The target was a transcriptional regulator of the ArsR family from Pseudomonadota, possibly a single domain of the full protein. The site considered here combined helical surfaces with a short strand and its neighboring loops, and the binder was a nanobody of 123 residues.

Target sequence: MDLDKMRASALEVTELLKLLGHRDRLLVLCELKTGEASVGDLAQRLGIKQSPLSQHLARMRHYGIVTARREAQSVYYRISDGKVAEVVSLLYKLYCSDDD

Starting nanobody: QLQLQESGPGLVKPSETLSLTCTVSGGSVSRLFYYWGWIRQPPGKGLEWIGDINSGGDTYYNPSLENRVTISVDTSKNQFSLKLSSVTAADTAVYYCARASVEGHPSINGDVRGQGTLVTVSS

The site included target residues A8, E12, E15, L16, R61, H62 and Y63 in helices, V66 to A68 in the strand, and G64, I65 and D81 in loops. Numbering runs sequentially along each chain, with no antibody scheme. All structures were predicted, and every binding outcome was computed from them rather than measured.

Each design was made from the parent sequence, the best one up to that point, by editing the nanobody's binding loops, CDR1 to CDR3. The starting nanobody could not be placed reliably on the target, so what its residues touched was unknown.

## Design 1: R31M and G56T

Binder R31 in CDR1 became an uncharged methionine, and G56 in CDR2 became threonine. With these edits, predicted binding went down. The model settled on no dependable arrangement, so contacts could not explain the result, and the parent sequence was kept.

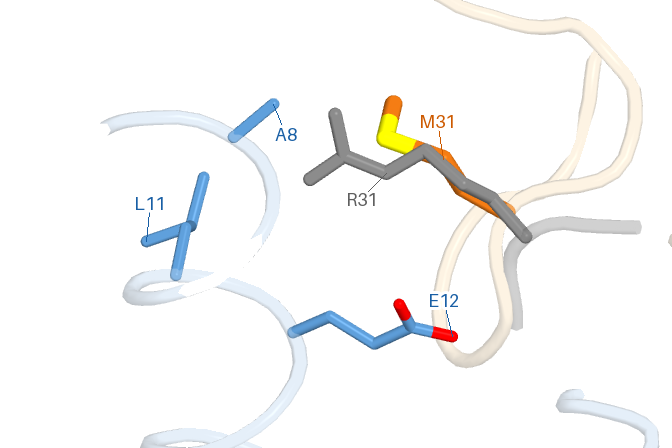
Binder edit R31M is shown with target A8, L11 and E12, with the old side chain in gray, the new one in orange and target residues in blue. Only one of the repeated predictions is pictured each time, with dashes for its possible hydrogen bonds; the text counts only contacts that most of the models share.

## Design 2: R31L and F33E

In CDR1, leucine replaced R31 and glutamate replaced the aromatic F33, making the loop more negative. The edits rendered the binder less sticky toward the target in the prediction. Its placement remained uncertain, and neither edit was carried forward.

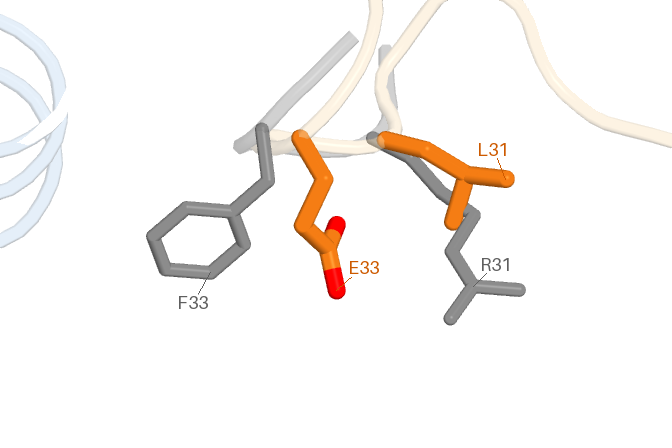
Binder edits R31L and F33E are shown with the old binder laid onto the new pose and no target residue near enough to draw.

## Design 3: L32V and Y35W

Binder L32 was shortened to valine and Y35 enlarged to tryptophan, both in CDR1. The pair made the binder less potent in modelled binding and was dropped. No trustworthy interface showed whether either change in size mattered.

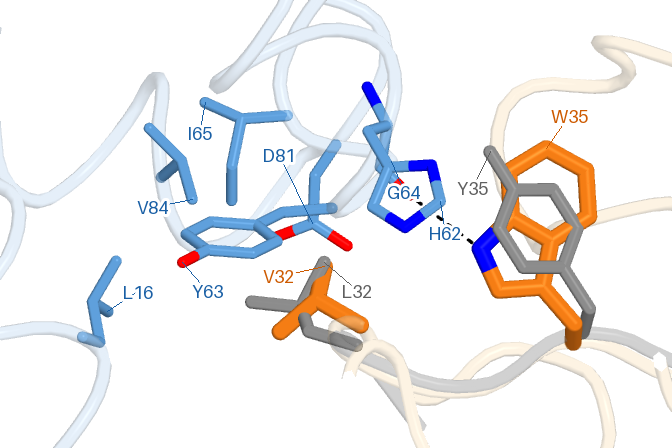
Binder edits L32V and Y35W are shown with target L16, H62 to I65, D81 and V84.

## Design 4: F33L and N54T

Leucine replaced the ring of F33 in CDR1, and threonine replaced the amide of N54 in CDR2. Carrying these edits, the binder was predicted to bind worse than the parent sequence. Its contacts were unresolved, and the parent stayed.

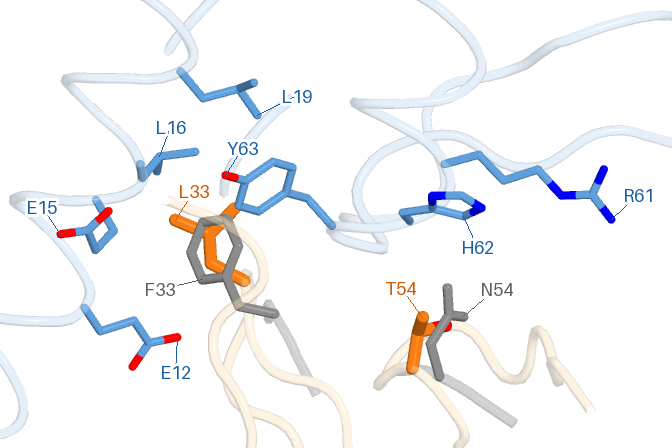
Binder edits F33L and N54T are shown with target E12, E15, L16, L19 and R61 to Y63.

## Design 5: R31N and G56S

Binder R31 became asparagine and G56 became serine, putting small, neutral, polar side chains at both positions. Computed binding fell. The structure was too uncertain to suggest why, and both edits were discarded.

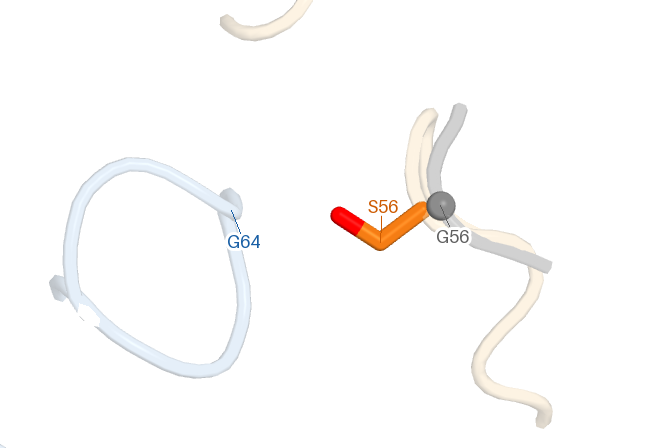
Binder edit G56S is shown with target G64, the old binder laid onto the new pose.

## Design 6: D58G and Y60E

In CDR2, D58 lost its acidic side chain while the aromatic Y60 became an acid. This left the binder less sticky in the model. With no reliable view of the interface, the cause stayed open, and the parent sequence was retained.

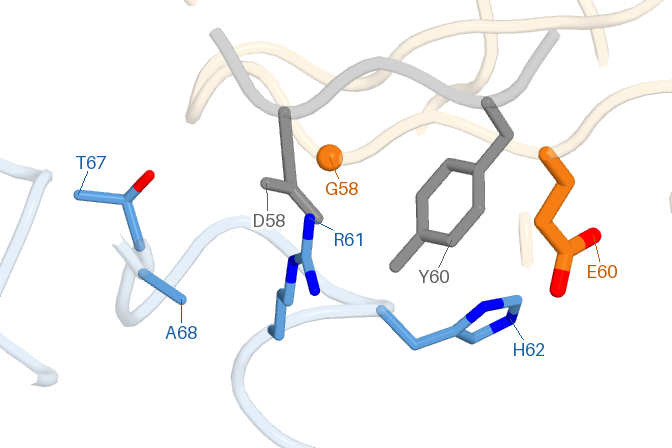
Binder edits D58G and Y60E are shown with target R61, H62, T67 and A68.

## Design 7: N54D and Y60H

Binder N54 became its acidic counterpart, aspartate, and Y60 became the smaller, more polar histidine. The edits were predicted to make binding less potent and were not kept. Neither new residue could be assigned a partner on the target.

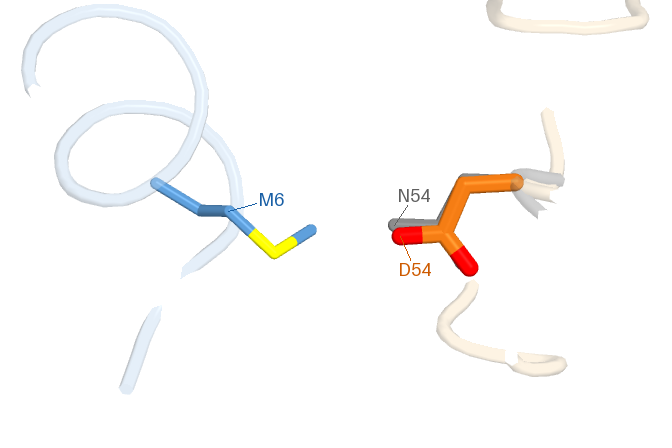
Binder edit N54D is shown with target M6, the old binder laid onto the new pose.

## Design 8: L32V and Y35L

Valine again replaced binder L32, this time with leucine at position 35. The design was expected to bind worse than the parent sequence and was set aside. It shared L32V with design 3, but both also removed Y35, and no dependable contacts separated these explanations.

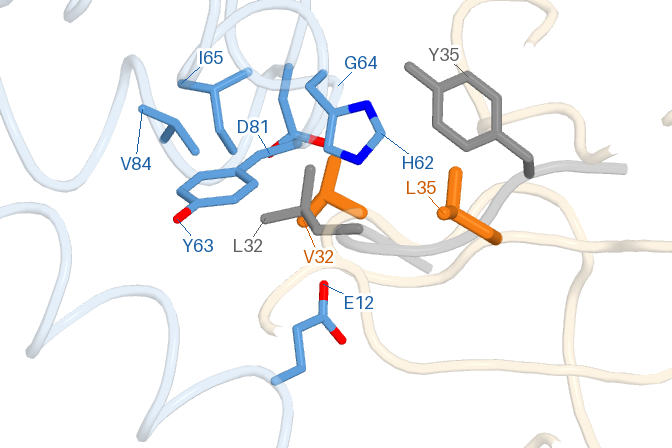
Binder edits L32V and Y35L are shown with target E12, H62 to I65, D81 and V84.

## Design 9: R31Y and N54R

Tyrosine replaced binder R31 and arginine replaced N54, in effect moving a positive charge from CDR1 to CDR2. Predicted binding declined despite the unchanged net charge. The binder's position was still in doubt, and the parent sequence stood.

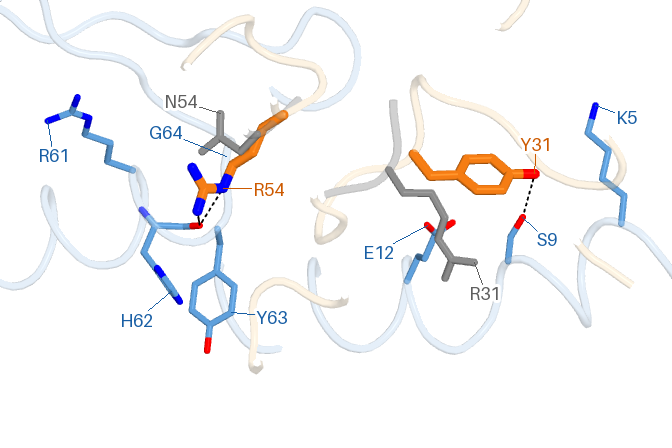
Binder edits R31Y and N54R are shown with target K5, S9, E12 and R61 to G64.

## Design 10: R31K and D58T

Binder R31 became lysine, which is also positive, and D58 became a neutral threonine. In the prediction, the binder was about as sticky as before, and the parent sequence was kept. Preserving the charge at position 31 may have made this pair tolerable, although the contacts were unknown and the edits could have offset each other.

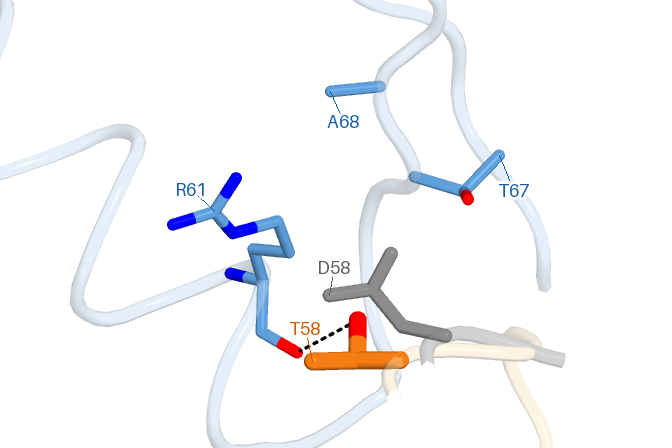
Binder edit D58T is shown with target R61, T67 and A68.

## Design 11: R31W and G56L

Tryptophan at binder position 31 and leucine at 56 added hydrophobic bulk to CDR1 and CDR2. They rendered the binder less potent in computed binding. No convincing arrangement emerged to explain this, and the edits were dropped.

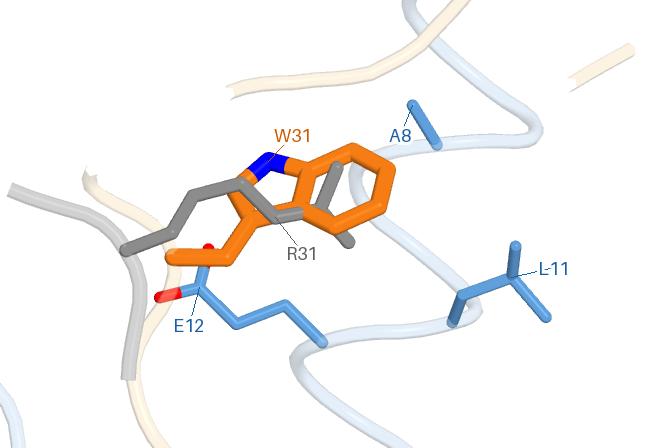
Binder edit R31W is shown with target A8, L11 and E12.

## Design 12: F33L and D58G

Binder F33 became leucine and D58 became glycine, edits previously tried with other partners. Carrying both, the binder was modelled to bind worse than the parent sequence, which remained in place. Neither edit had been tested alone, and the uncertain structure could not apportion the loss.

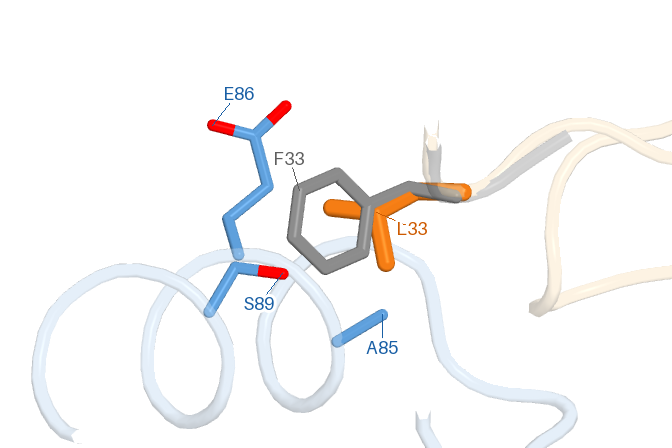
Binder edit F33L is shown with target A85, E86 and S89, the old binder laid onto the new pose.

## Design 13: N54L and V102Y

The polar N54 in CDR2 became leucine, and the small V102 in CDR3 became tyrosine. Expected binding went down. Again there were no reliable contacts to interpret, and neither edit was retained.

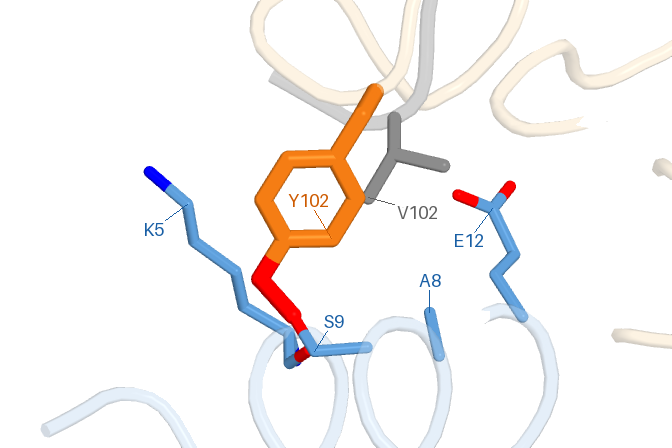
Binder edit V102Y is shown with target K5, A8, S9 and E12, the old binder laid onto the new pose.

## Design 14: D58N and Y60F

In CDR2, D58 exchanged its carboxylate for an amide, and Y60 lost its hydroxyl. Neither old residue had a known partner. Together the edits rendered the binder far stickier in the prediction, and this design became the parent sequence.

The nanobody now sat on the target in a well-defined way. Binder N58 hydrogen-bonded to the backbone of target R61 and V66 and also to T67, while resting against R61 and T67. Binder F60 lay against target R61 and H62.

Asparagine can donate hydrogen bonds to backbone carbonyls, which a charged aspartate cannot, and that probably suited this stretch of the target. Phenylalanine kept a flat packing surface without a hydroxyl needing water or a polar partner. Both explanations were plausible, but the gain could be credited only to the pair.

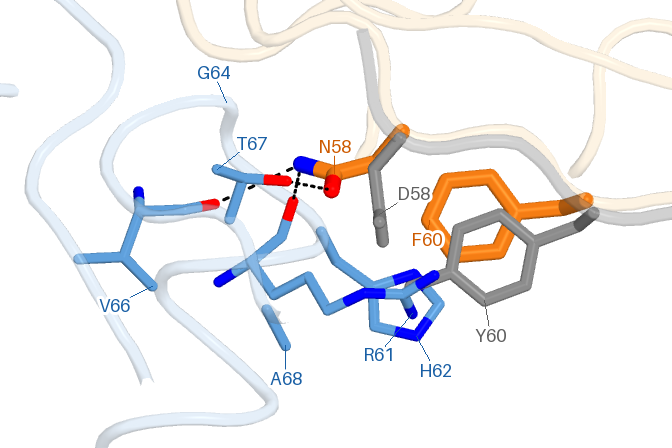
Binder edits D58N and Y60F are shown with target R61, H62, G64 and V66 to A68.

## Design 15: F33Y and V102F

Binder F33 gained a hydroxyl, and V102 grew into phenylalanine. In the parent sequence, F33 nestled among target E12, E15, L16, Y63 and I65, with a hydrogen bond between its backbone and that of Y63. Binder V102 leaned on target H62 and Y63.

The edits made the binder far less potent in predicted binding and were discarded. The model no longer placed it with confidence. Both side chains had grown where the originals already touched the target, so crowding was a reasonable inference, though either edit could have been responsible.

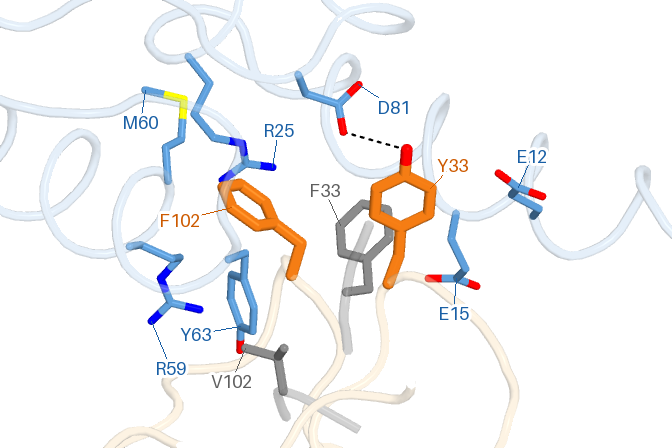
Binder edits F33Y and V102F are shown with target E12, E15, R25, R59, M60, Y63 and D81.

## Design 16: L32I and F60G

Binder L32 became isoleucine, and F60 became glycine. L32 had fitted against target G64, I65 and D81, with its backbone hydrogen-bonded to E12, while F60 had covered target R61 and H62. Carrying these edits, the binder was predicted to bind far worse than the parent sequence, which was kept.

G60 made no lasting contact. I32 touched target E12, I65 and D81 but lacked the G64 contact and the backbone hydrogen bond, and binder F33 lost touch with target I65. Elsewhere, binder Y35 gained packing against target H62 and a hydrogen bond to its backbone, and the backbone of binder G56 bonded to target T67. These gains evidently did not compensate. Removing the ring at 60 probably cost useful packing, but isoleucine, which branches nearer the backbone than leucine, may also have disturbed CDR1.

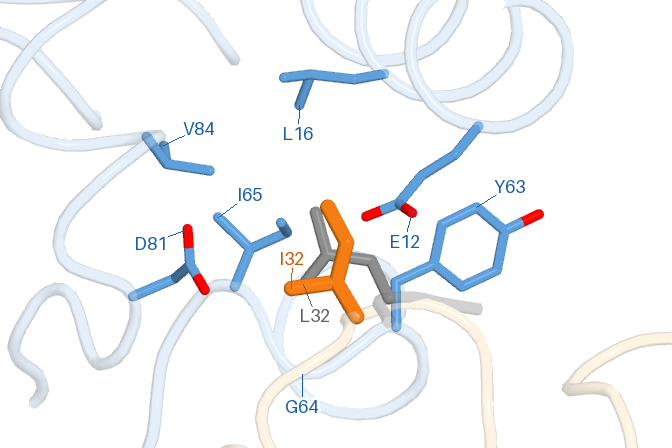
Binder edit L32I is shown with target E12, L16, Y63 to I65, D81 and V84.

## Design 17: S101K and E103D

In CDR3, S101 became lysine and E103 was shortened to aspartate. S101 had no consistent partner, whereas E103 lay near target E15, another negative residue. With these edits, predicted binding went up, and the design became the parent sequence.

Neither K101 nor D103 touched the target persistently, so no new contact at these positions explained the gain. The shorter acid was no longer close to target E15, which probably eased repulsion. Lysine may also have made the loop more compatible with that acidic surface from a distance, but the two effects were not separated.

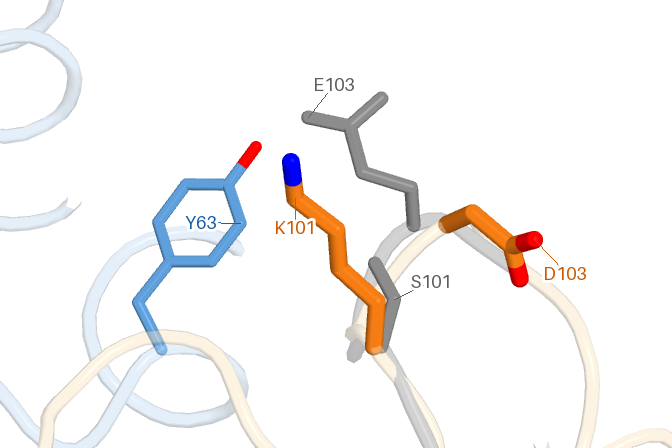
Binder edits S101K and E103D are shown with target Y63.

## Design 18: R31Y and S55L

Binder R31 became tyrosine, and S55 in CDR2 became leucine. R31 had formed a salt bridge with target E12 and a hydrogen bond to the backbone of A8, lying against both residues. S55 had only grazed target Y63 and G64.

The edits rendered the binder far less sticky in the model and were not kept. Its position on the target became uncertain again. Tyrosine could not supply the salt bridge, a likely cost that agreed with the poorer predictions for every design lacking a positive charge at 31. Each of those designs carried a second edit, however, and here leucine may have been too bulky beside target Y63 and G64.

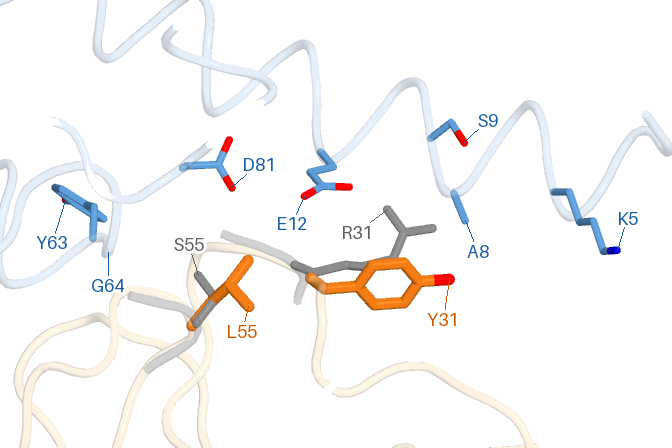
Binder edits R31Y and S55L are shown with target K5, A8, S9, E12, Y63, G64 and D81.

## The final design and its interface

Design 17 was the best overall. It carried D58N, Y60F, S101K and E103D, had a confidently modelled interface, and was predicted to bind far better than the starting nanobody.

Final sequence: QLQLQESGPGLVKPSETLSLTCTVSGGSVSRLFYYWGWIRQPPGKGLEWIGDINSGGNTFYNPSLENRVTISVDTSKNQFSLKLSSVTAADTAVYYCARAKVDGHPSINGDVRGQGTLVTVSS

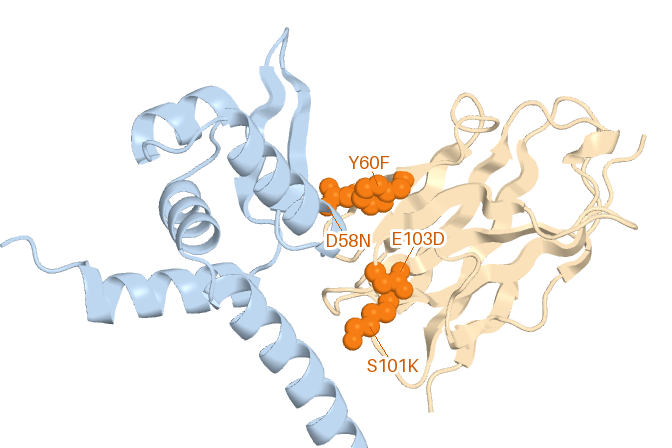
The whole final complex is shown with the target in pale blue, the binder in pale orange and the side chains that differ from the start as orange spheres.

In CDR1, the predictions favored a positive side chain at binder position 31 facing target E12, leucine at 32 against target G64, I65 and D81, and phenylalanine at 33 among target E12, E15, L16, Y63 and I65. Tyrosine at binder position 35 added a hydrogen bond to target H62.

In CDR2, they favored neutral amides able to bond to the target's backbone, with binder N54 reaching R61 and H62, and binder N58 reaching R61 and V66 as well as the side chains of R61 and T67. A plain aromatic ring at binder position 60 suited target R61 and H62. In CDR3, they favored a compact valine at 102 against target H62 and Y63, flanked by lysine at 101 and the shorter acid at 103.

Because the edits came in pairs, these preferences remained inferences. Within that limit, the predictions favored avoiding loss of the charge at binder position 31 or the ring at 60, extra bulk at 33, 55 or 102, and any acidic side chain that reached toward target E15.